The target is bS16, a protein of the small subunit of the bacterial ribosome. The site spans its N-terminus, several strand and loop residues and one face of a helix, mixing hydrophobic and charged side chains.

Target sequence: MSLVIRSSRMGKKGERKFRVVVKEKRSRRDGDSVEALGWYEKGKNGKKEIKLERYKYWLSVGAQPSSAVEKLINER

The starting design is a helical minibinder of 69 residues: HPEDLELAARASSPQERALYLHLFSLREELRRYEQAGASPEAIAEARHLIRVTARVIRRFRERARRAQQ

This is the structural model for those sequences.
Amino acid sequence: MSLVIRSSRMGKKGERKFRVVVKEKRSRRDGDSVEALGWYEKGKNGKKEIKLERYKYWLSVGAQPSSAVEKLINER
Amino acid sequence: HPEDLELAARASSPQERALYLHLFSLREELRRYEQAGASPEAIAEARHLIRVTARVIRRFRERARRAQQ
Repeated sequence: MSLVIRSSRMGKKGERKFRVVVKEKRSRRDGDSVEALGWYEKGKNGKKEIKLERYKYWLSVGAQPSSAVEKLINER
Repeated sequence: HPEDLELAARASSPQERALYLHLFSLREELRRYEQAGASPEAIAEARHLIRVTARVIRRFRERARRAQQ
């Protein structure tokens, strides 16, 4: 029904790396995404690299970000 | 693929329009990769995203059709 922006685990189990993707809400969790917006690492000194302009674009057309993604974007 | 732009202009929702515009962008990117001799991995990723985006568009159109019945 709608597009969502959510994170999914990257790499091996136990690694705190995640990718941020735009996908259709009802597709399988590890299913296909239409665009990868970037990645982030959880933790105190975690790095992130997010295509902010692409995030804002998808947001403007009604894609719904998960709370994890919203929290990530609002961090300093 | 100028028809993607025409379909975007006639799309019934902002998300459907965004998907067609994204598909157009991806196809233009693929053309540039092929002309510049980009890596096989970059070409394969662009083709994958095109296929996924086209599939998502179909699902949006099918749902819109069903909602009107």

Every structure and outcome here is a computed view of the interface, not a lab measurement. Each mutant is built from the best design so far, called the template, and all replacements are in the binder.

The first mutant combines A18T, V52F, F60L and R63V. In binder helix 2, Ala18 rests on target Tyr57, Trp58 and Val61. In helix 3, Val52 meets target Asp32, Ser33 and Val34, Phe60 covers the target's N-terminus, and Arg63 touches its Met1. With these replacements, the binder likely ranks far below the template. No reliable pose emerges, and no single replacement can be blamed.

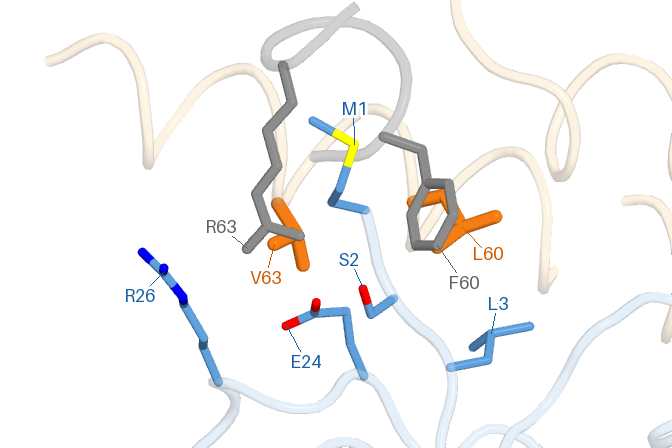
F60L and R63V near target Met1, Leu3 and Arg26, with old side chains gray, new ones orange and target residues blue. In every panel, a dashed line is a polar contact in that particular model; a bond that most other predictions lack is treated as absent in the text.

Next come A18G, at that same contact with the target helix, and L49F, where helix 3's leucine only grazes target Ser33 and Val34. The prediction: probable improvement. Gly18's backbone hydrogen-bonds to target Tyr57, Phe49 lies across target Ser33, Val34 and Glu35, and binder His22 gains a hydrogen bond to target Arg54. Losing a methyl may let the helices approach, while the ring may fill spare room. This becomes the template.

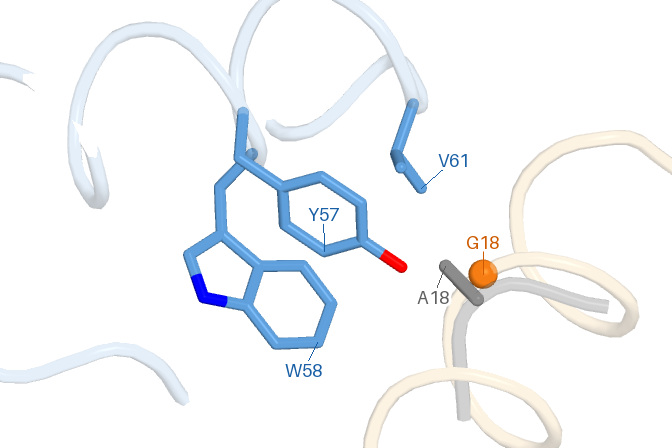
A18G beside target Tyr57, Trp58 and Val61.

H22L and T53M both alter neighbors of target Val34. Thr53 leans on it, while His22 hydrogen-bonds to its backbone and to target Arg54, also touching Glu35 and Trp58. Summed up briefly, the forecast is much worse. The binder cannot be placed with confidence, perhaps because leucine cannot supply histidine's hydrogen bonds, though methionine could also crowd the strand.

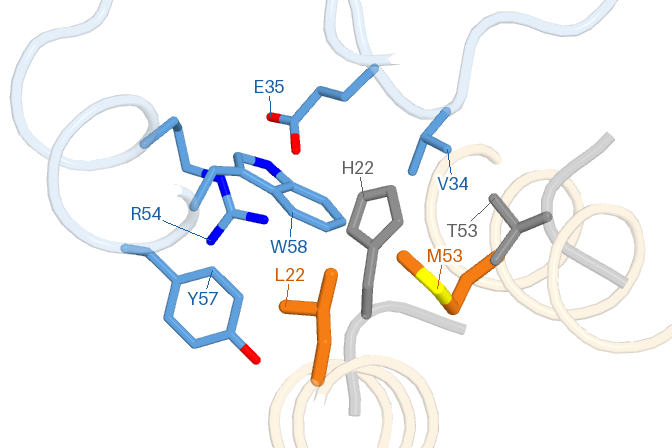
H22L and T53M with target Val34, Glu35, Arg54 and Trp58.

In helix 3, A54M changes a residue with no lasting target contact, and V56T one that touches target Glu24 and Val34. This mutant is predicted to be the stronger binder. Thr56 keeps only the Val34 contact, and Met54 stays off the interface. A hydroxyl may suit the acidic surroundings, but the contacts don't explain the gain. Both replacements carry forward.

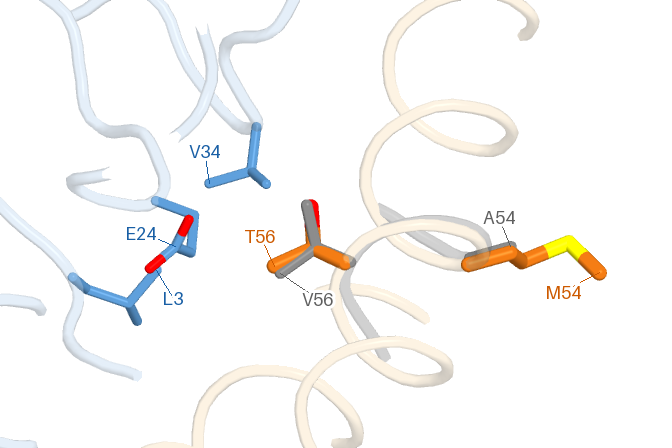
V56T and A54M with target Leu3, Glu24 and Val34.

L7G, Q15S, V52A and R63A arrive together. Leu7, in helix 1, is off the interface, and Gln15 hydrogen-bonds to the backbone of target Leu3 and Gly62. Val52 lies against target Asp32 through Val34, and Arg63 touches target Met1 near Arg26. Engagement with the target likely intensifies. Ser15 touches Leu3 and hydrogen-bonds to target Val61's backbone through both side chain and backbone, while Ala52 retains Asp32 and Ala63 retains Met1. A closer fit or less repulsion from Arg26 could contribute. All four join the template.

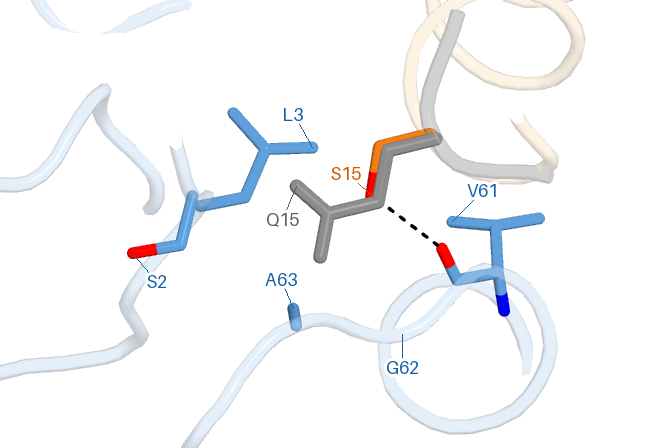
Q15S among target Leu3, Val61 and Gly62.

G18P changes the glycine bonded to target Tyr57, and L19I a leucine nestled against target Leu3, Val34 and Trp58. The pair is predicted to be highly detrimental to binding. Pro18 touches target Val61 instead, Ile19 keeps only Val34, and binder Pro14 and Ser15 lose contacts. Proline adds bulk and lacks an amide hydrogen, so it plausibly unseats helix 2.

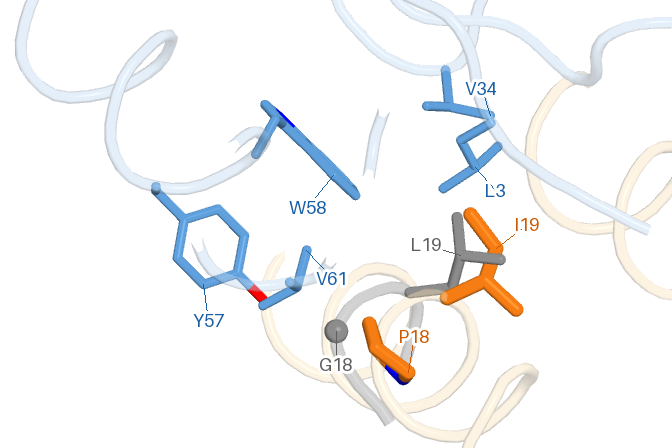
G18P and L19I facing target Leu3, Val34, Tyr57, Trp58 and Val61.

F49V replaces the ring spanning target Ser33 through Glu35, and A63T the alanine on target Met1. With both, the binder likely ranks below the template. Thr63 still meets Met1, but Val49 reaches only Val34, suggesting that reduced coverage of the strand is the cost.

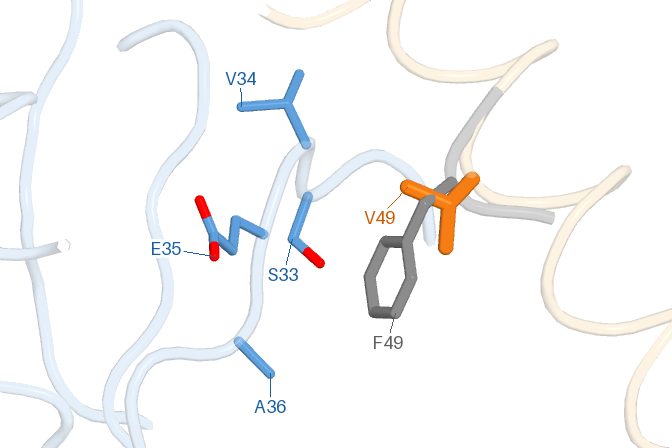
F49V over target Ser33, Val34 and Glu35.

Another mutant carries P14D, H48F, F49M and R59L. Pro14 sits on target Val61, His48 has no regular partner, Phe49 covers the strand, and Arg59 touches target Met1 and forms a salt bridge with Glu24. The computed verdict: probable severe impairment. The pose is uncertain, though giving up both an aromatic contact and a charge pair is a plausible cause.

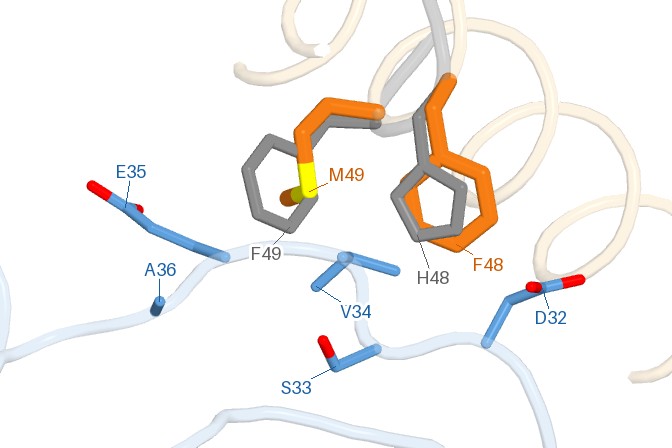
F49M and H48F, laid onto the template's pose, beside target Asp32 through Ala36.

L19Y, A52I, R55V and F60Q span helices 2 and 3. Leu19 and Phe60 share target Leu3, while Ala52 touches target Asp32 and Arg55 pairs with its charge. In short, the expected result is far worse. No dependable arrangement appears. Polar groups may suit the patch around Leu3 poorly, and valine cannot form a salt bridge.

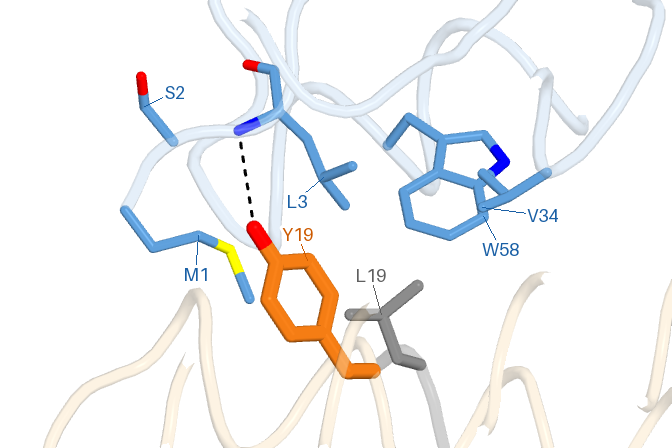
L19Y near target Leu3, Val34 and Trp58.

H22E, R55N, T56M and R59Y change two residues on target Val34 and the arginines paired with target Asp32 and Glu24. This mutant is modelled as much the weaker binder. Its placement is unresolved, but removing positive charges and adding a negative one probably works against this acidic stretch.

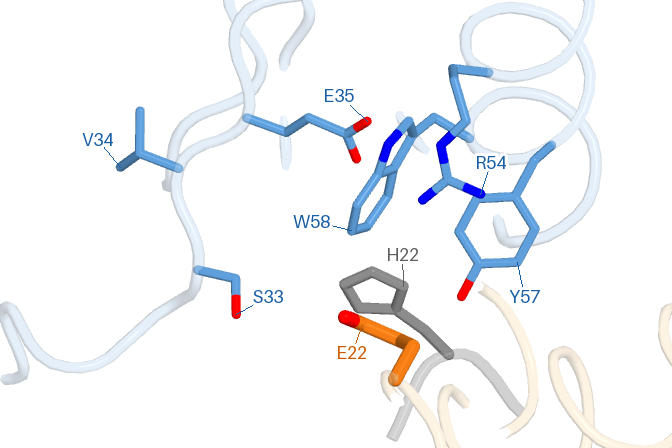
H22E with target Val34, Glu35, Arg54 and Trp58.

G18V and A52Y enlarge the small residues facing target Tyr57 and Asp32, respectively. Engagement likely fades sharply. Tyr52 reaches widely, hydrogen-bonding to target Ser27 and the Glu24 backbone. Val18 meets target Trp58 and Val61, but the Tyr57 bond disappears, and binder Pro14 and Ser15 lose contacts. The resemblance to the proline mutant suggests that bulk at position 18 displaces helix 2.

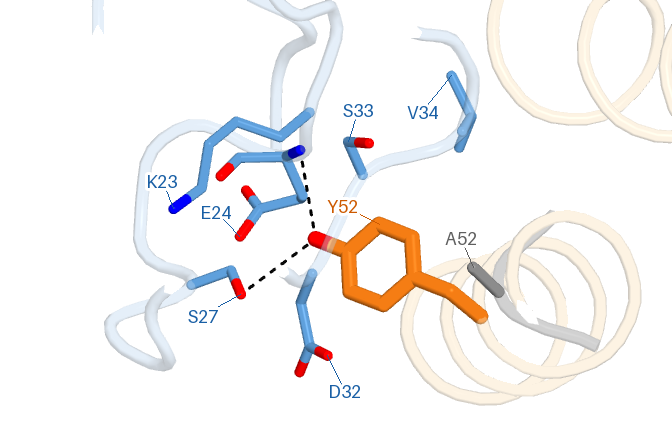
A52Y among target Lys23, Glu24, Ser27 and Asp32.

G18D and F49S revisit the glycine at target Tyr57 and the ring over target Ser33 through Glu35. Together they are predicted to be very harmful to binding. Asp18 touches target Val61, Ser49 hardly reaches Val34, and binder Pro14 and Ser15 again lose contacts. Both helices seem to lose their footing.

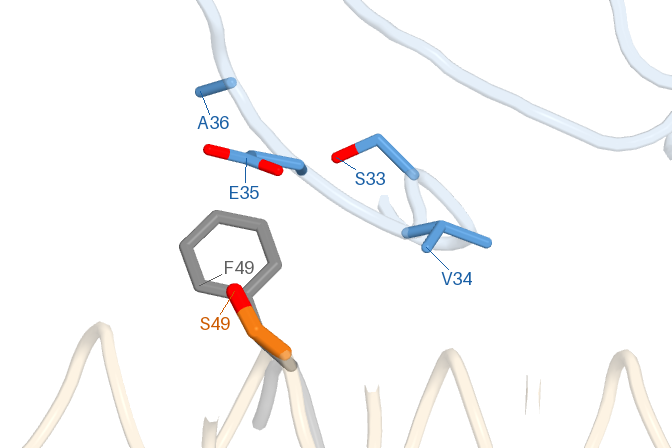
F49S beside target Ser33, Val34 and Glu35.

Next are H22K, T56K, R59M and F60M. His22 and Thr56 contact target Val34, Arg59 pairs with target Glu24, and Phe60 covers Glu24 and the target's N-terminus. The binder likely ranks far below the template. There is no trustworthy pose to inspect, but flexible chains may substitute poorly for the rings, and lysine is an awkward neighbor for hydrophobic Val34.

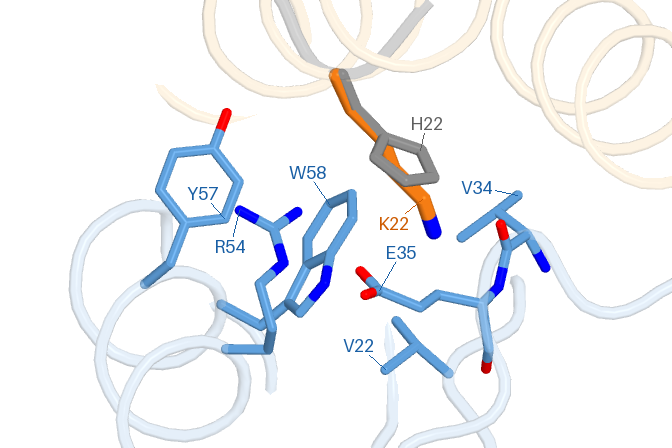
H22K, laid onto the template's pose, near target Val34, Glu35, Arg54 and Trp58.

S15F changes the serine bonded to target Val61, and A52Y the alanine on target Asp32. The prediction: probable impairment. Phe15 touches target Ser2, Leu3 and Gly62 but lacks the Val61 hydrogen bonds, and binder Pro14 and Thr53 lose their contacts. Tyr52 again spreads out and bonds to target Ser27. The added surface apparently cannot make up for the disturbed fit.

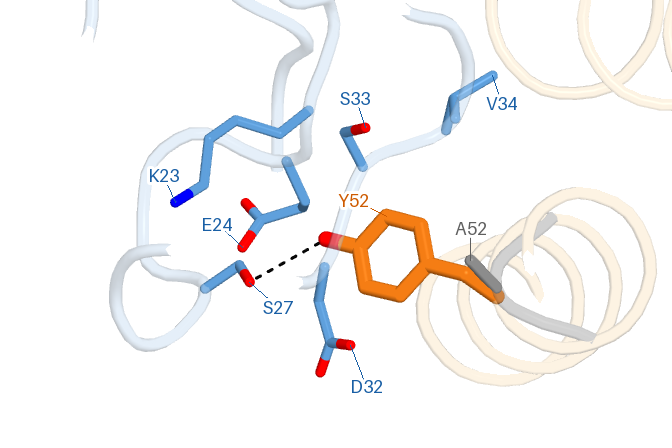
A52Y with target Lys23, Ser27, Asp32 and Val34.

S15A alters that same serine, while L21Y replaces a leucine that just brushes target Tyr57. In a word, the forecast is neutral. Ala15 keeps target Leu3 and the backbone-to-backbone bond with Val61, Tyr21 remains peripheral, and binder Arg59 switches from target Glu24 to Asp32. Small size may matter more than the hydroxyl at position 15. The template stays.

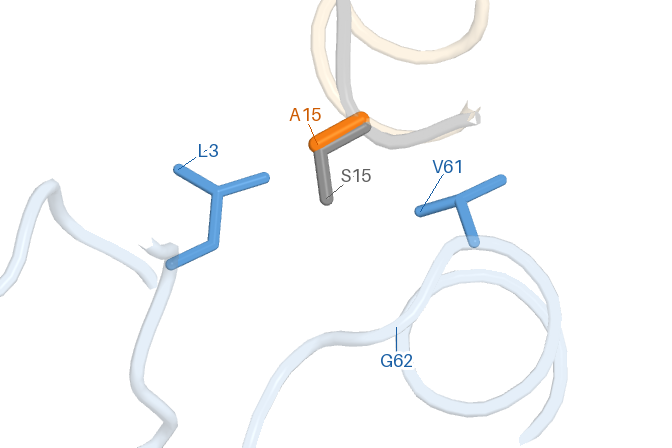
S15A beside target Leu3, Val61 and Gly62.

T53W and R59Q replace the threonine on target Val34 and the arginine at target Met1 and Glu24. This mutant is expected to be the weaker binder by far. No clear pose results. Tryptophan may be too large and glutamine gives up the salt bridge, but their effects cannot be separated.

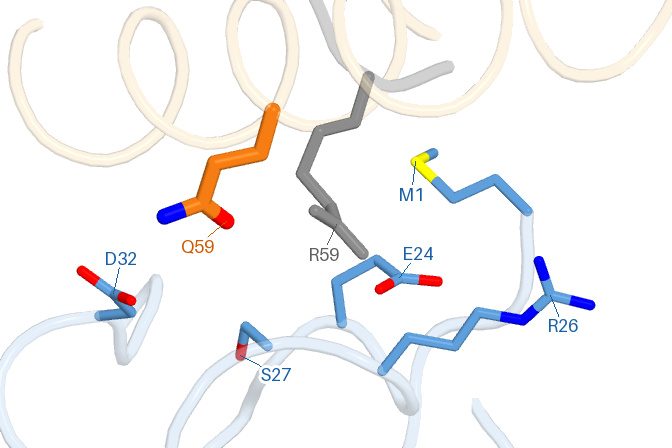
R59Q near target Met1, Glu24 and Asp32.

The best design overall carries L7G, Q15S, A18G, L49F, V52A, A54M, V56T and R63A. It has a confidently modelled interface and is predicted to rank far above the start.

Final sequence: HPEDLEGAARASSPSERGLYLHLFSLREELRRYEQAGASPEAIAEARHFIRATMRTIRRFREAARRAQQ

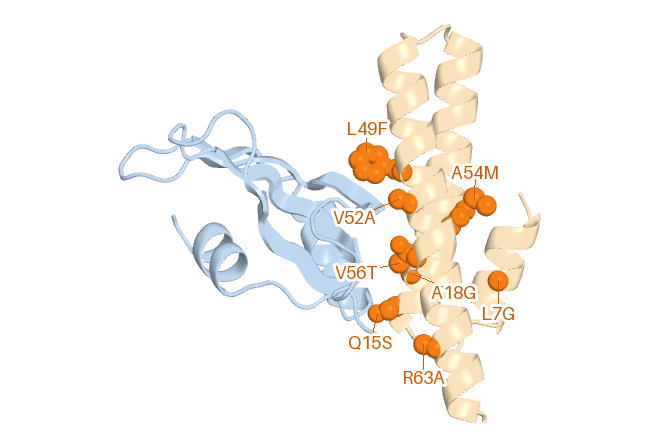
The final complex, with the target pale blue, the binder pale orange and side chains that differ from the start as orange spheres.

Against this target, the predictions favor a binder whose helix 2 lies close to target Tyr57 and Val61, using Pro14, serine or alanine at 15, and glycine at 18. Around target Val34, they favor hydrophobic Leu19, hydrogen-bonding His22, aromatic Phe49 and compact threonines at 53 and 56. Binder Phe60 covers the target's N-terminus, Arg55 and Arg59 answer target Asp32 and Glu24, and alanine suffices at 52 and 63.

They disfavor bulk at binder positions 15, 18 and 52, a smaller residue at 49, and the loss of His22, Phe60 or the salt-bridging arginines. Because the replacements came in groups, each preference is an inference, but together they point to a close backbone fit mattering more than extra side-chain contact.